Biochemist: The target is a DUF736 domain-containing protein: MATIGTFSRTDNGYAGSVKTLTLNVKSVKFVPAEGETENGPDFRVFAGTTEFGAAWKKKSDKGNAYLSVKLDDPSFPAPIYASLVESDEDMALIWSRRRAAA

The starting antibody Fv, numbered sequentially along each chain, is: VH: EVQLVESGGGLVQPGGSLRLSCAASGFTFSDFAIHWVRQAPGKGLEWVSAIDYDGSETYYADSVKGRFTISRDNSKNTLYLQMNSLRAEDTAVYYCARFLDFEIGGLDVKTVWGQGTLVTVSS VL: DIQMTQSPSSLSASVGDRVTITCQASQDIDDYLNWYQQKPGKAPKLLIYDSTNLQTGVPSRFSGSGSGTDFTFTISSLQPEDIATYYCQQDESYPYTFGQGTKVEIK

Computed backbone of the complex, before any changes:
Amino acid sequence: MATIGTFSRTDNGYAGSVKTLTLNVKSVKFVPAEGETENGPDFRVFAGTTEFGAAWKKKSDKGNAYLSVKLDDPSFPAPIYASLVESDEDMALIWSRRRAAA
Amino acid sequence: EVQLVESGGGLVQPGGSLRLSCAASGFTFSDFAIHWVRQAPGKGLEWVSAIDYDGSETYYADSVKGRFTISRDNSKNTLYLQMNSLRAEDTAVYYCARFLDFEIGGLDVKTVWGQGTLVTVSS
Amino acid sequence: DIQMTQSPSSLSASVGDRVTITCQASQDIDDYLNWYQQKPGKAPKLLIYDSTNLQTGVPSRFSGSGSGTDFTFTISSLQPEDIATYYCQQDESYPYTFGQGTKVEIK
């Protein structure tokens, strides 16, 4: 597992940054999704005006709340799957290669 | 500072009732499952109960099922344990605790325990 | 319910000694096994999570190993401040269960 981003809560979502060996996106926003469908995302993820991700509200097996996050862009060799979780006072975007199926 | 503080312990007779509270601060209480763990004097730790972040699921040790009720008020950042039909073997220090969750943040290095509140059930 | 059997119940050792505590689960719990230290009058403190991972801020003389049903906790060089009771605990499934504890004293 690795922390690939740090985020703060905003009035309507989350704002922060994403950094990996190949990504360094300093202004990332989670914006509530419009037109709620049953399986649609709860948030859309933007770098500036570029949408590159989505997030879904989930409950862990241990009863904790988190966001399941998918980041994808034509420049990525594969989608990035991560969880946005509270880490004391901040939110952390945590990546794992062996993520369990939702 | 992440903190859990228990209250409501005291002396009660067998068959009596008592309600424990656990006040949370320094973290988003409504995102986390919270647990009760007890320890009889001079004895080991015994898990008692848990409740999911939104209160949708509750869980109990067999020793307390049907007698204890866990609940939460997320608007007050407070966890409760209603203890009915108390027995001498329920005498213990009661802790509330937030445990690690490896699925979503096992790298969060802080488990959180309160200081405990003593419940004495004595005839 | 998953029963946790901890051994020994107590031990005495000298400063600098290697101390080993074992814990056995009644069924396979993979690596969902934690180790806690508890000093008198205090809440438990997590030392080791998921069998082998050292909690941040915990001295490196503490370590854990094992998976499945057999687990070991080691203090490589016992210090005076390590006087405490140590508990293993599974968090694979509810009800979470603890070993009965191992009281560690200095000779």
């Amino acid at each position: 597992m690795a922390t690939i981003g740090t985020f703060s809560r905003t009035d309507n979502g989350y704002a922060g940054s994403v950094k990996t060996l190949t990504l360094n996106v300093k202004s990332v926003k989670f914006v509530p999704a419009e037109g709620e469908t049953e399986n649609g995302p709860d948030f859309r993820v933007f770098a500036g005006t570029t949408e590159f991700g989505a997030a879904w509200k989930k409950k862990s097996d241990k009863g904790n709340a988190y966001l399941s996050v998918k980041l994808d862009d034509p420049s990525f060799p594969a989608p990035i799957y991560a969880s946005l979780v509270e880490s004391d006072e901040d939110m952390a975007l945590i990546w794992s290669r062996r993520r369990a199926a939702a | 500072e992440v903190q859990l503080v228990e209250s409501g312990g005291g002396l009660v007779q067998p068959g009596g009732s008592l309600r424990l509270s656990c006040a949370a601060s320094g973290f988003t209480f409504s995102d986390f499952a919270i647990h009760w763990v007890r320890q009889a004097p001079g004895k080991g730790l015994e898990w008692v109960s848990a409740i999911d972040y939104d209160g949708s699921e509750t869980y109990y040790a067999d020793s307390v099922k049907g007698r204890f009720t866990i609940s939460r008020d997320n608007s007050k950042n407070t966890l409760y344990l209603q203890m009915n039909s108390l027995r001498a073997e329920d005498t213990a220090v009661y802790y509330c605790a937030r445990f690690l969750d490896f699925e979503i943040g096992g790298l969060d290095v802080k488990t959180v325990w309160g200081q405990g509140t003593l419940v004495t059930v004595s005839s | 319910d998953i029963q946790m059997t901890q051994s020994p119940s107590s031990l005495s050792a000298s400063v600098g000694d290697r101390v080993t505590i074992t814990c056995q689960a009644s069924q396979d719990i993979d690596d969902y096994l934690n180790w806690y230290q508890q000093k008198p009058g205090k809440a438990p403190k997590l030392l080791i999570y998921d069998s082998t991972n050292l909690q941040t801020g915990v001295p490196s003389r503490f370590s854990g190993s094992g998976s499945g049903t057999d687990f070991t906790f080691t203090i490589s060089s016992l210090q005076p401040e390590d006087i405490a009771t140590y508990y293993c605990q599974q968090d694979e499934s509810y009800p979470y269960t603890f070993g009965q504890g191992t009281k560690v004293e200095i000779k």

Where does it sit?

Structural biologist: The heavy-chain CDRs and light-chain CDR-L3 meet the target's Lys59 to Tyr66 stretch, a loop between strands. Target Met1, Arg9 and the Val85 to Asp88 segment extend the site. All structures and binding effects here are computed predictions, not laboratory measurements.

Biochemist: What about heavy-chain Glu57→Met, Glu103→Asn and Lys110→Glu together?

Structural biologist: Glu57 grazes target Lys59, and Lys110 salt-bridges target Asp88. Glu103 packs on target Ser60 and hydrogen-bonds to Asp61's backbone, despite their like charges. Predicted binding is far weaker, with no reliable pose. Reversing the charge facing Asp88 may hurt, but no edit is isolated.

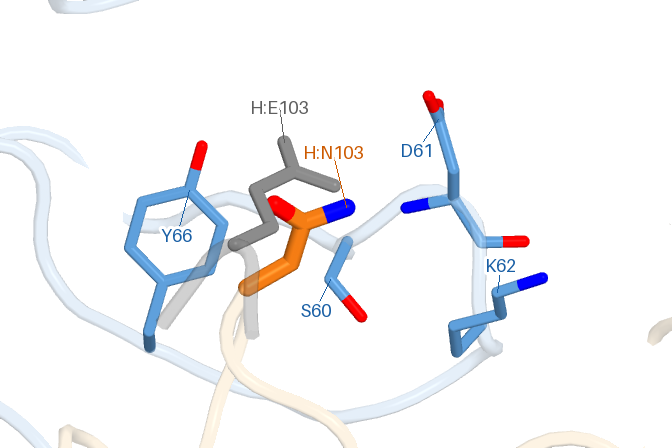
Heavy-chain Glu103→Asn overlaid on the parent's pose near target Ser60, Asp61 and Lys62, with the old side chain gray, the new orange and target residues blue. The close-ups each come from a single predicted structure, whose polar contacts are dashed; the description keeps to bonds found in a majority of the models.

Biochemist: And heavy-chain Tyr53→Phe, in CDR-H2?

Structural biologist: Tyr53 lies against target Lys59, Gly63, Asn64 and Ala65, with a backbone hydrogen bond to Gly63. The modelled interface deteriorates sharply, and the antibody cannot be placed confidently. Only a hydroxyl is removed, and the contacts don't explain it.

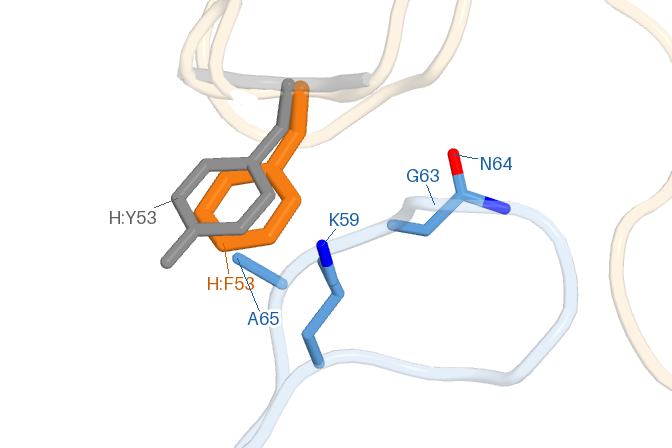
Heavy-chain Tyr53→Phe overlaid on the parent's pose near target Lys59 and Gly63.

Biochemist: What does heavy-chain Ile104→Leu do?

Structural biologist: This CDR-H3 residue rests on target Asn64, Tyr66 and Val85. Predicted affinity is about the same. Leucine trades Asn64 for Ser60 but keeps Tyr66 and Val85, so either aliphatic shape seems to suit that hydrophobic patch.

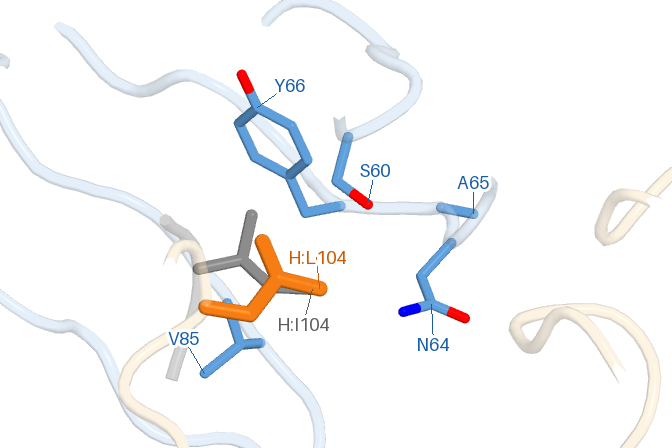
Heavy-chain Ile104→Leu with target Tyr66 and Val85.

Biochemist: Heavy-chain Gly26→Ser, in CDR-H1?

Structural biologist: Gly26 has no lasting target contact. The modelled interaction is essentially unchanged, probably because serine makes none either.

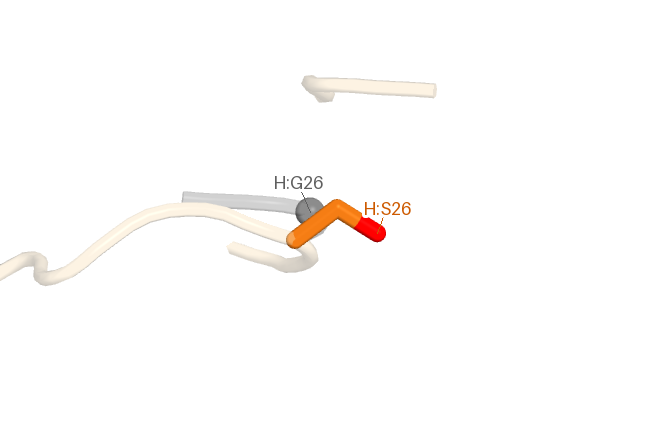
Heavy-chain Gly26→Ser, with no target residue close enough to draw.

Biochemist: How about heavy-chain Asp31→Ser, in the same loop?

Structural biologist: Asp31 salt-bridges target Arg9 and meets Ala65 through packing and a backbone hydrogen bond, while sitting near the like-charged Glu86. Predicted affinity is higher, and this variant becomes the parent. Serine keeps the backbone bond and packs on Glu86. Relieving the repulsion apparently outweighs losing the salt bridge.

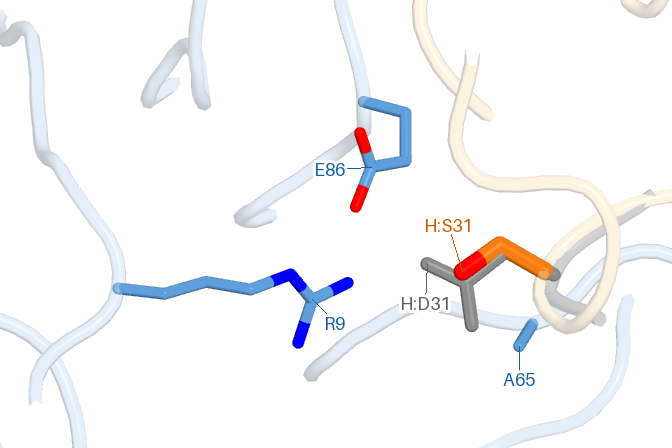
Heavy-chain Asp31→Ser with target Arg9, Ala65 and Glu86.

Biochemist: Suppose heavy-chain Ser31→Ala and Arg98→Lys join light-chain Tyr94→Phe.

Structural biologist: Ser31 touches target Ala65 and Glu86, Arg98 brushes target Asp88, and Tyr94 brushes target Lys62. The combination is expected to hurt. Ala31 and Phe94 keep those contacts, while Lys98 has no stable partner. Such small differences leave the cause unclear.

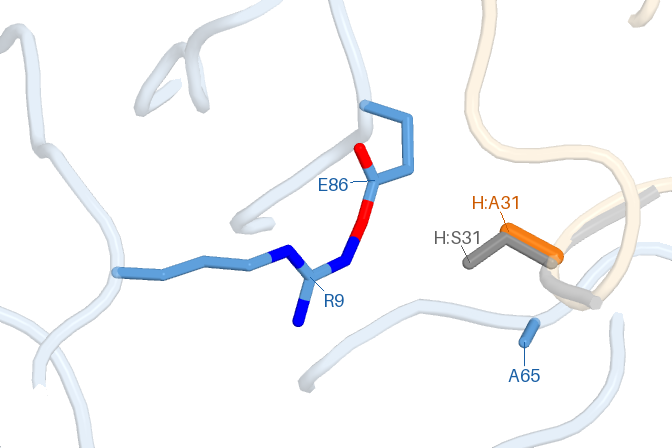
Heavy-chain Ser31→Ala with target Arg9, Ala65 and Glu86.

Biochemist: What does heavy-chain Tyr53→Phe do on the Ser31 parent?

Structural biologist: Here Tyr53 packs on target Lys59, Asn64 and Ala65 and bonds to Gly63's backbone. Predicted binding holds steady. Phenylalanine preserves all of that, so the earlier collapse probably doesn't reflect a general need for the hydroxyl.

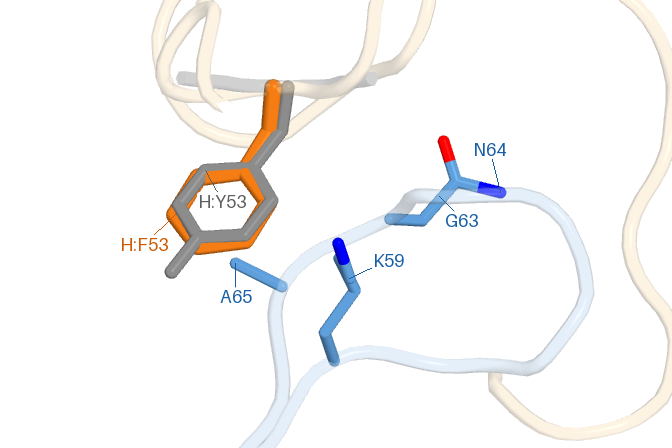
Heavy-chain Tyr53→Phe with target Lys59, Gly63, Asn64 and Ala65.

Biochemist: And its neighbour, heavy-chain Asp52→Ser?

Structural biologist: Asp52 packs on target Lys59 and Gly63 and salt-bridges the lysine. There is little change in predicted affinity. Serine touches only Gly63, but heavy-chain Glu57 takes over the salt bridge, and light-chain Tyr94 gains a hydrogen bond to target Lys62's backbone. These plausibly compensate.

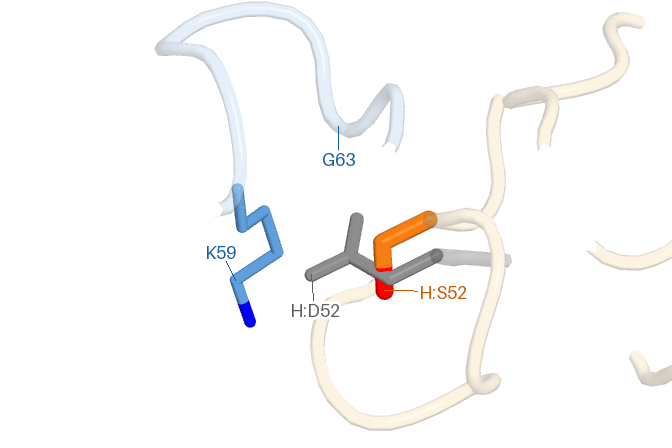
Heavy-chain Asp52→Ser with target Lys59 and Gly63.

Biochemist: What happens with heavy-chain Thr28→Arg, Ala33→Leu and Asp108→His?

Structural biologist: Thr28 hydrogen-bonds to target Glu86. Ala33 packs on target Gly63, its backbone bonding to Asn64, and Asp108 skims the surface around target Ser87. The modelled interaction gets weaker. His108 gains hydrogen bonds to target Thr3 and Asp88, and Leu33 reaches Lys62. However, Arg28 loses the Glu86 bond and approaches the like-charged Arg9, while heavy-chain Asp52 leaves Gly63. Repulsion or crowding may outweigh the gains.

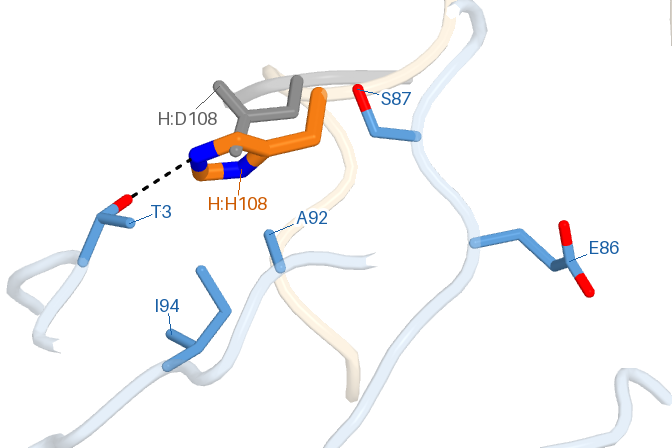
Heavy-chain Asp108→His with target Thr3, Ser87, Ala92 and Ile94.

Biochemist: Take heavy-chain Ser31→Phe and Tyr53→Phe with light-chain Asp91→Trp.

Structural biologist: Ser31 meets target Ala65 and Glu86, Tyr53 lies on the target's Lys59 to Ala65 stretch, and Asp91 salt-bridges target Lys62. Predicted affinity is lower. Phe31 spreads onto target Arg9 and Met91, and Phe53 keeps its contacts. Trp91 packs on Lys62 and hydrogen-bonds to it, but cannot pair with its charge. Since Phe53 alone is neutral on this parent, I suspect the other edits.

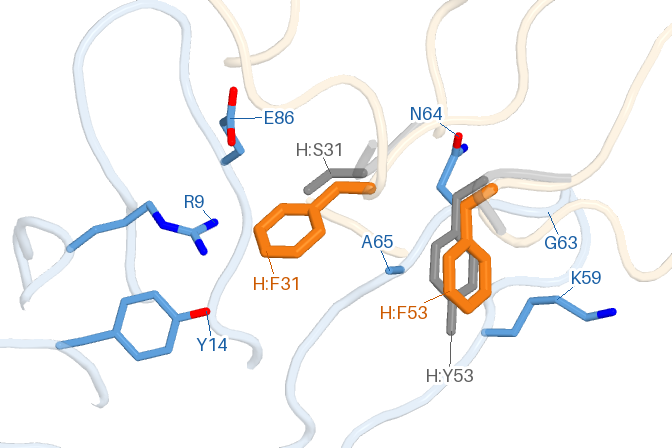
Heavy-chain Ser31→Phe and Tyr53→Phe with target Arg9, Lys59, Ala65 and Glu86.

Biochemist: How do heavy-chain Thr28→Leu and Ala33→Val fare with light-chain Tyr94→Thr?

Structural biologist: Thr28 bonds to target Glu86, Ala33 meets Gly63 and Asn64, and Tyr94 grazes Lys62. The modelled interface deteriorates. Leu28 packs on target Arg9 and Glu86 without the hydrogen bond, and Thr94 loses touch. Val33 keeps its partners, but heavy-chain Asp52 again leaves Gly63, hinting at crowding, and Ser31 stops packing on Glu86.

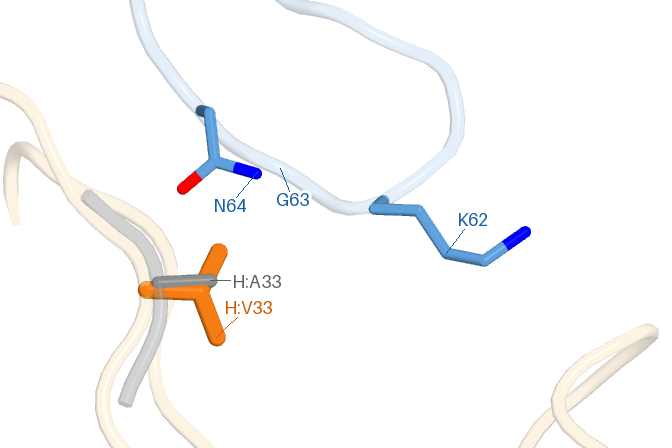
Heavy-chain Ala33→Val with target Lys62, Gly63 and Asn64.

Biochemist: What about heavy-chain Glu57→Asp, Phe102→Gln and Glu103→Asp?

Structural biologist: Glu57 only skims target Lys59, Phe102 rests on target Met1, and Glu103 contacts target Ser60 and Asp61. Predicted binding is stronger, making this the new parent. Asp57 salt-bridges Lys59, and Asp103 salt-bridges Lys62, though still near Asp61. Gln102 hardly reaches Met1, while light-chain Tyr94 and Tyr96 engage Lys62. The shorter acids likely pair better with the lysines, but the credit cannot be divided.

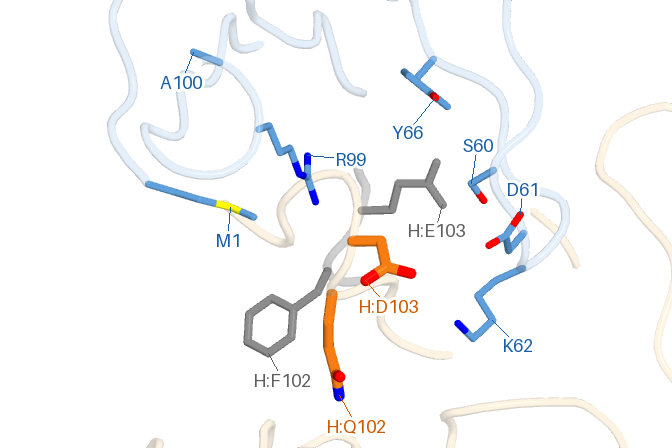
Heavy-chain Glu103→Asp and Phe102→Gln with target Met1, Ser60, Asp61 and Lys62.

Biochemist: And heavy-chain Tyr53→Phe on this parent?

Structural biologist: Tyr53 still contacts target Lys59, Gly63, Asn64 and Ala65. The edit is expected neither to help nor to hurt. The ring and backbone keep those contacts, which seems sufficient here, although light-chain Glu92 and Tyr94 lose their hydrogen bonds to target Lys62.

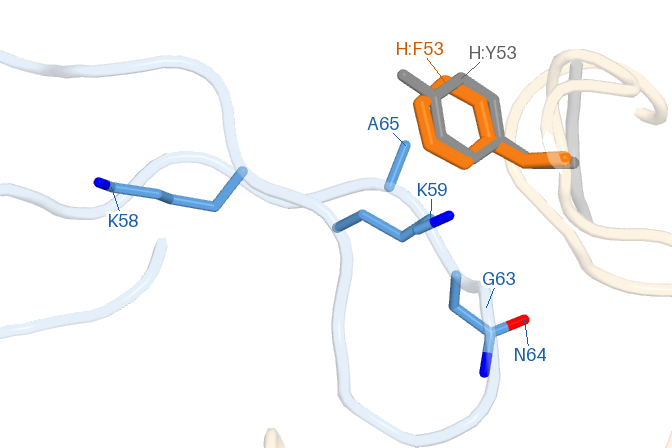
Heavy-chain Tyr53→Phe with target Lys59, Gly63, Asn64 and Ala65.

Biochemist: Light-chain Tyr96→Ser, in CDR-L3?

Structural biologist: Tyr96 leans on target Lys62. Predicted affinity stays level. Serine gives up that contact and light-chain Tyr94 loses its Lys62 bond, while heavy-chain Val109 picks up target Ser87. The ring appears dispensable.

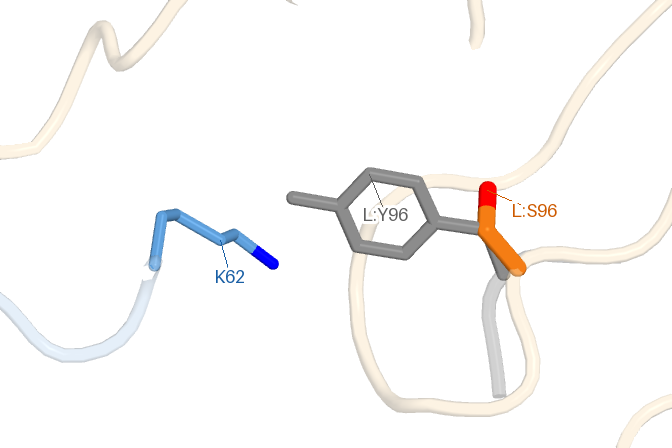
Light-chain Tyr96→Ser with target Lys62.

Biochemist: What of heavy-chain Thr28→Asn?

Structural biologist: In this parent, Thr28 only brushes target Arg9 and Glu86. The modelled interaction is about as strong as before. Asparagine packs on Glu86 and hydrogen-bonds to it, perhaps adding little because heavy-chain Ser31 already bonds there.

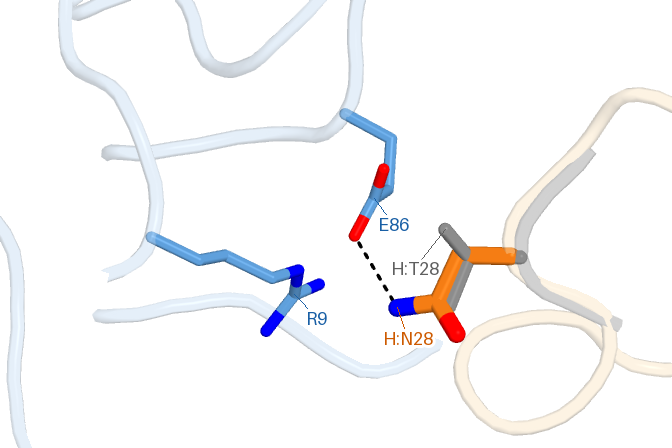
Heavy-chain Thr28→Asn with target Arg9 and Glu86.

Biochemist: Consider heavy-chain Thr28→Tyr, Ser31→Gly and Asp52→Glu.

Structural biologist: Thr28 grazes target Arg9 and Glu86, Ser31 bonds to Ala65 and Glu86, and Asp52 pairs with Lys59. Together the edits are expected to hurt. Tyr28 packs on Arg9 and Glu86, and Glu52 keeps the salt bridge. Gly31 retains only the Ala65 backbone bond, and light-chain Glu92 and Tyr94 lose their bonds to target Lys62. The missing hydrogen bonds may be responsible.

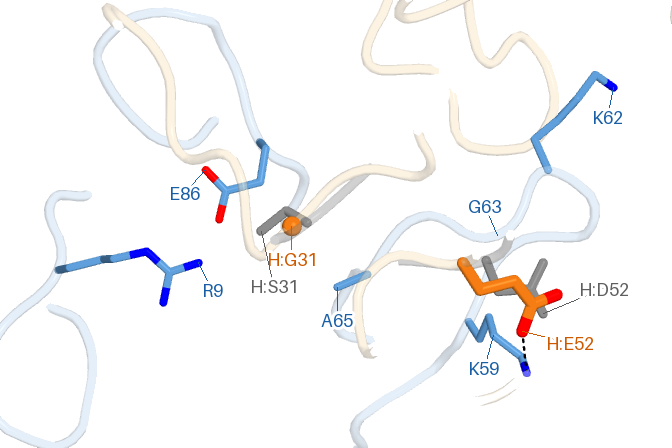
Heavy-chain Asp52→Glu and Ser31→Gly with target Lys59, Ala65 and Glu86.

Biochemist: And heavy-chain Gly26→Arg and Ser56→Tyr with light-chain Asp91→Leu?

Structural biologist: Gly26 skims target Asp88, Ser56 hydrogen-bonds to target Lys59, and Asp91 bonds through its backbone to target Lys62. Predicted binding is weaker. Arg26 gains nothing, Tyr56 loses contact, and Leu91 hardly meets Lys62. Both lysines lose a polar partner, a plausible cause.

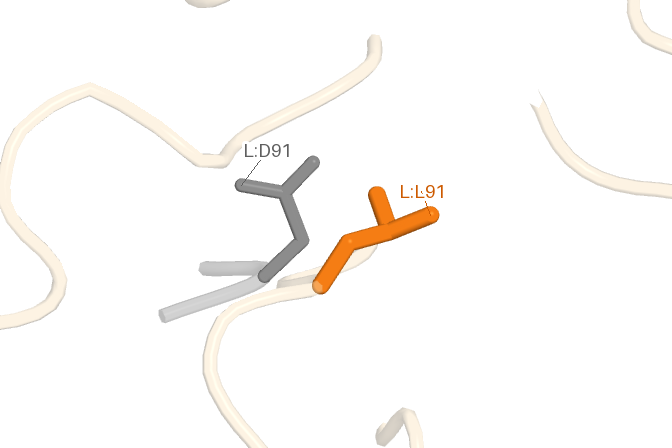
Light-chain Asp91→Leu, with no target residue close enough to draw.

Biochemist: Which design comes out best overall?

Structural biologist: The one carrying heavy-chain Asp31→Ser, Glu57→Asp, Phe102→Gln and Glu103→Asp. Its predicted binding is much stronger than the starting antibody's, and its interface is confidently modelled: VH: EVQLVESGGGLVQPGGSLRLSCAASGFTFSSFAIHWVRQAPGKGLEWVSAIDYDGSDTYYADSVKGRFTISRDNSKNTLYLQMNSLRAEDTAVYYCARFLDQDIGGLDVKTVWGQGTLVTVSS VL: DIQMTQSPSSLSASVGDRVTITCQASQDIDDYLNWYQQKPGKAPKLLIYDSTNLQTGVPSRFSGSGSGTDFTFTISSLQPEDIATYYCQQDESYPYTFGQGTKVEIK

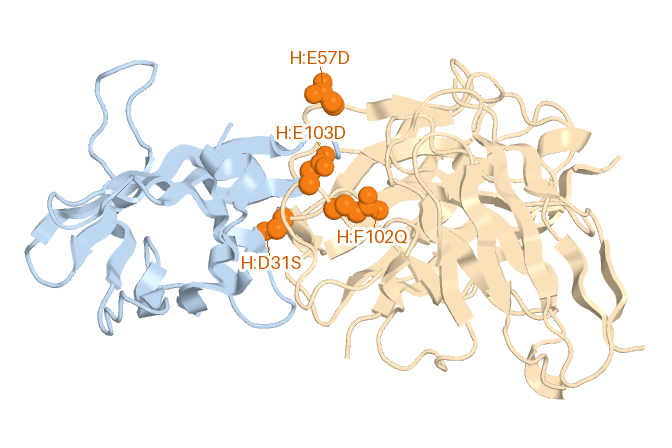
The whole final complex, with the target pale blue, the binder pale orange and side chains differing from the start as orange spheres.

Biochemist: So what does this target want?

Structural biologist: The predictions favor acidic and polar partners for its lysines. Heavy-chain Asp52, Ser56 and Asp57 surround target Lys59, while heavy-chain Asp103 and light-chain CDR-L3 hold Lys62. Heavy-chain Asp101 bonds to target Ser60 and Asn64, and heavy-chain Arg98 pairs with target Asp88.

The clearest preference is at heavy-chain 31, for a small, neutral hydrogen-bond donor over an acid beside target Glu86. Also on the heavy chain, the models favor small Ala33 against target Gly63, an aromatic at 53, with tyrosine the safer choice, and isoleucine or leucine at 104 against target Tyr66 and Val85.

They disfavor bulk at heavy-chain 28, 31, 33 and 56, hydrophobic replacements for light-chain Asp91, and an acid at heavy-chain 110 facing target Asp88. Those warnings come from combined edits, so each is tentative.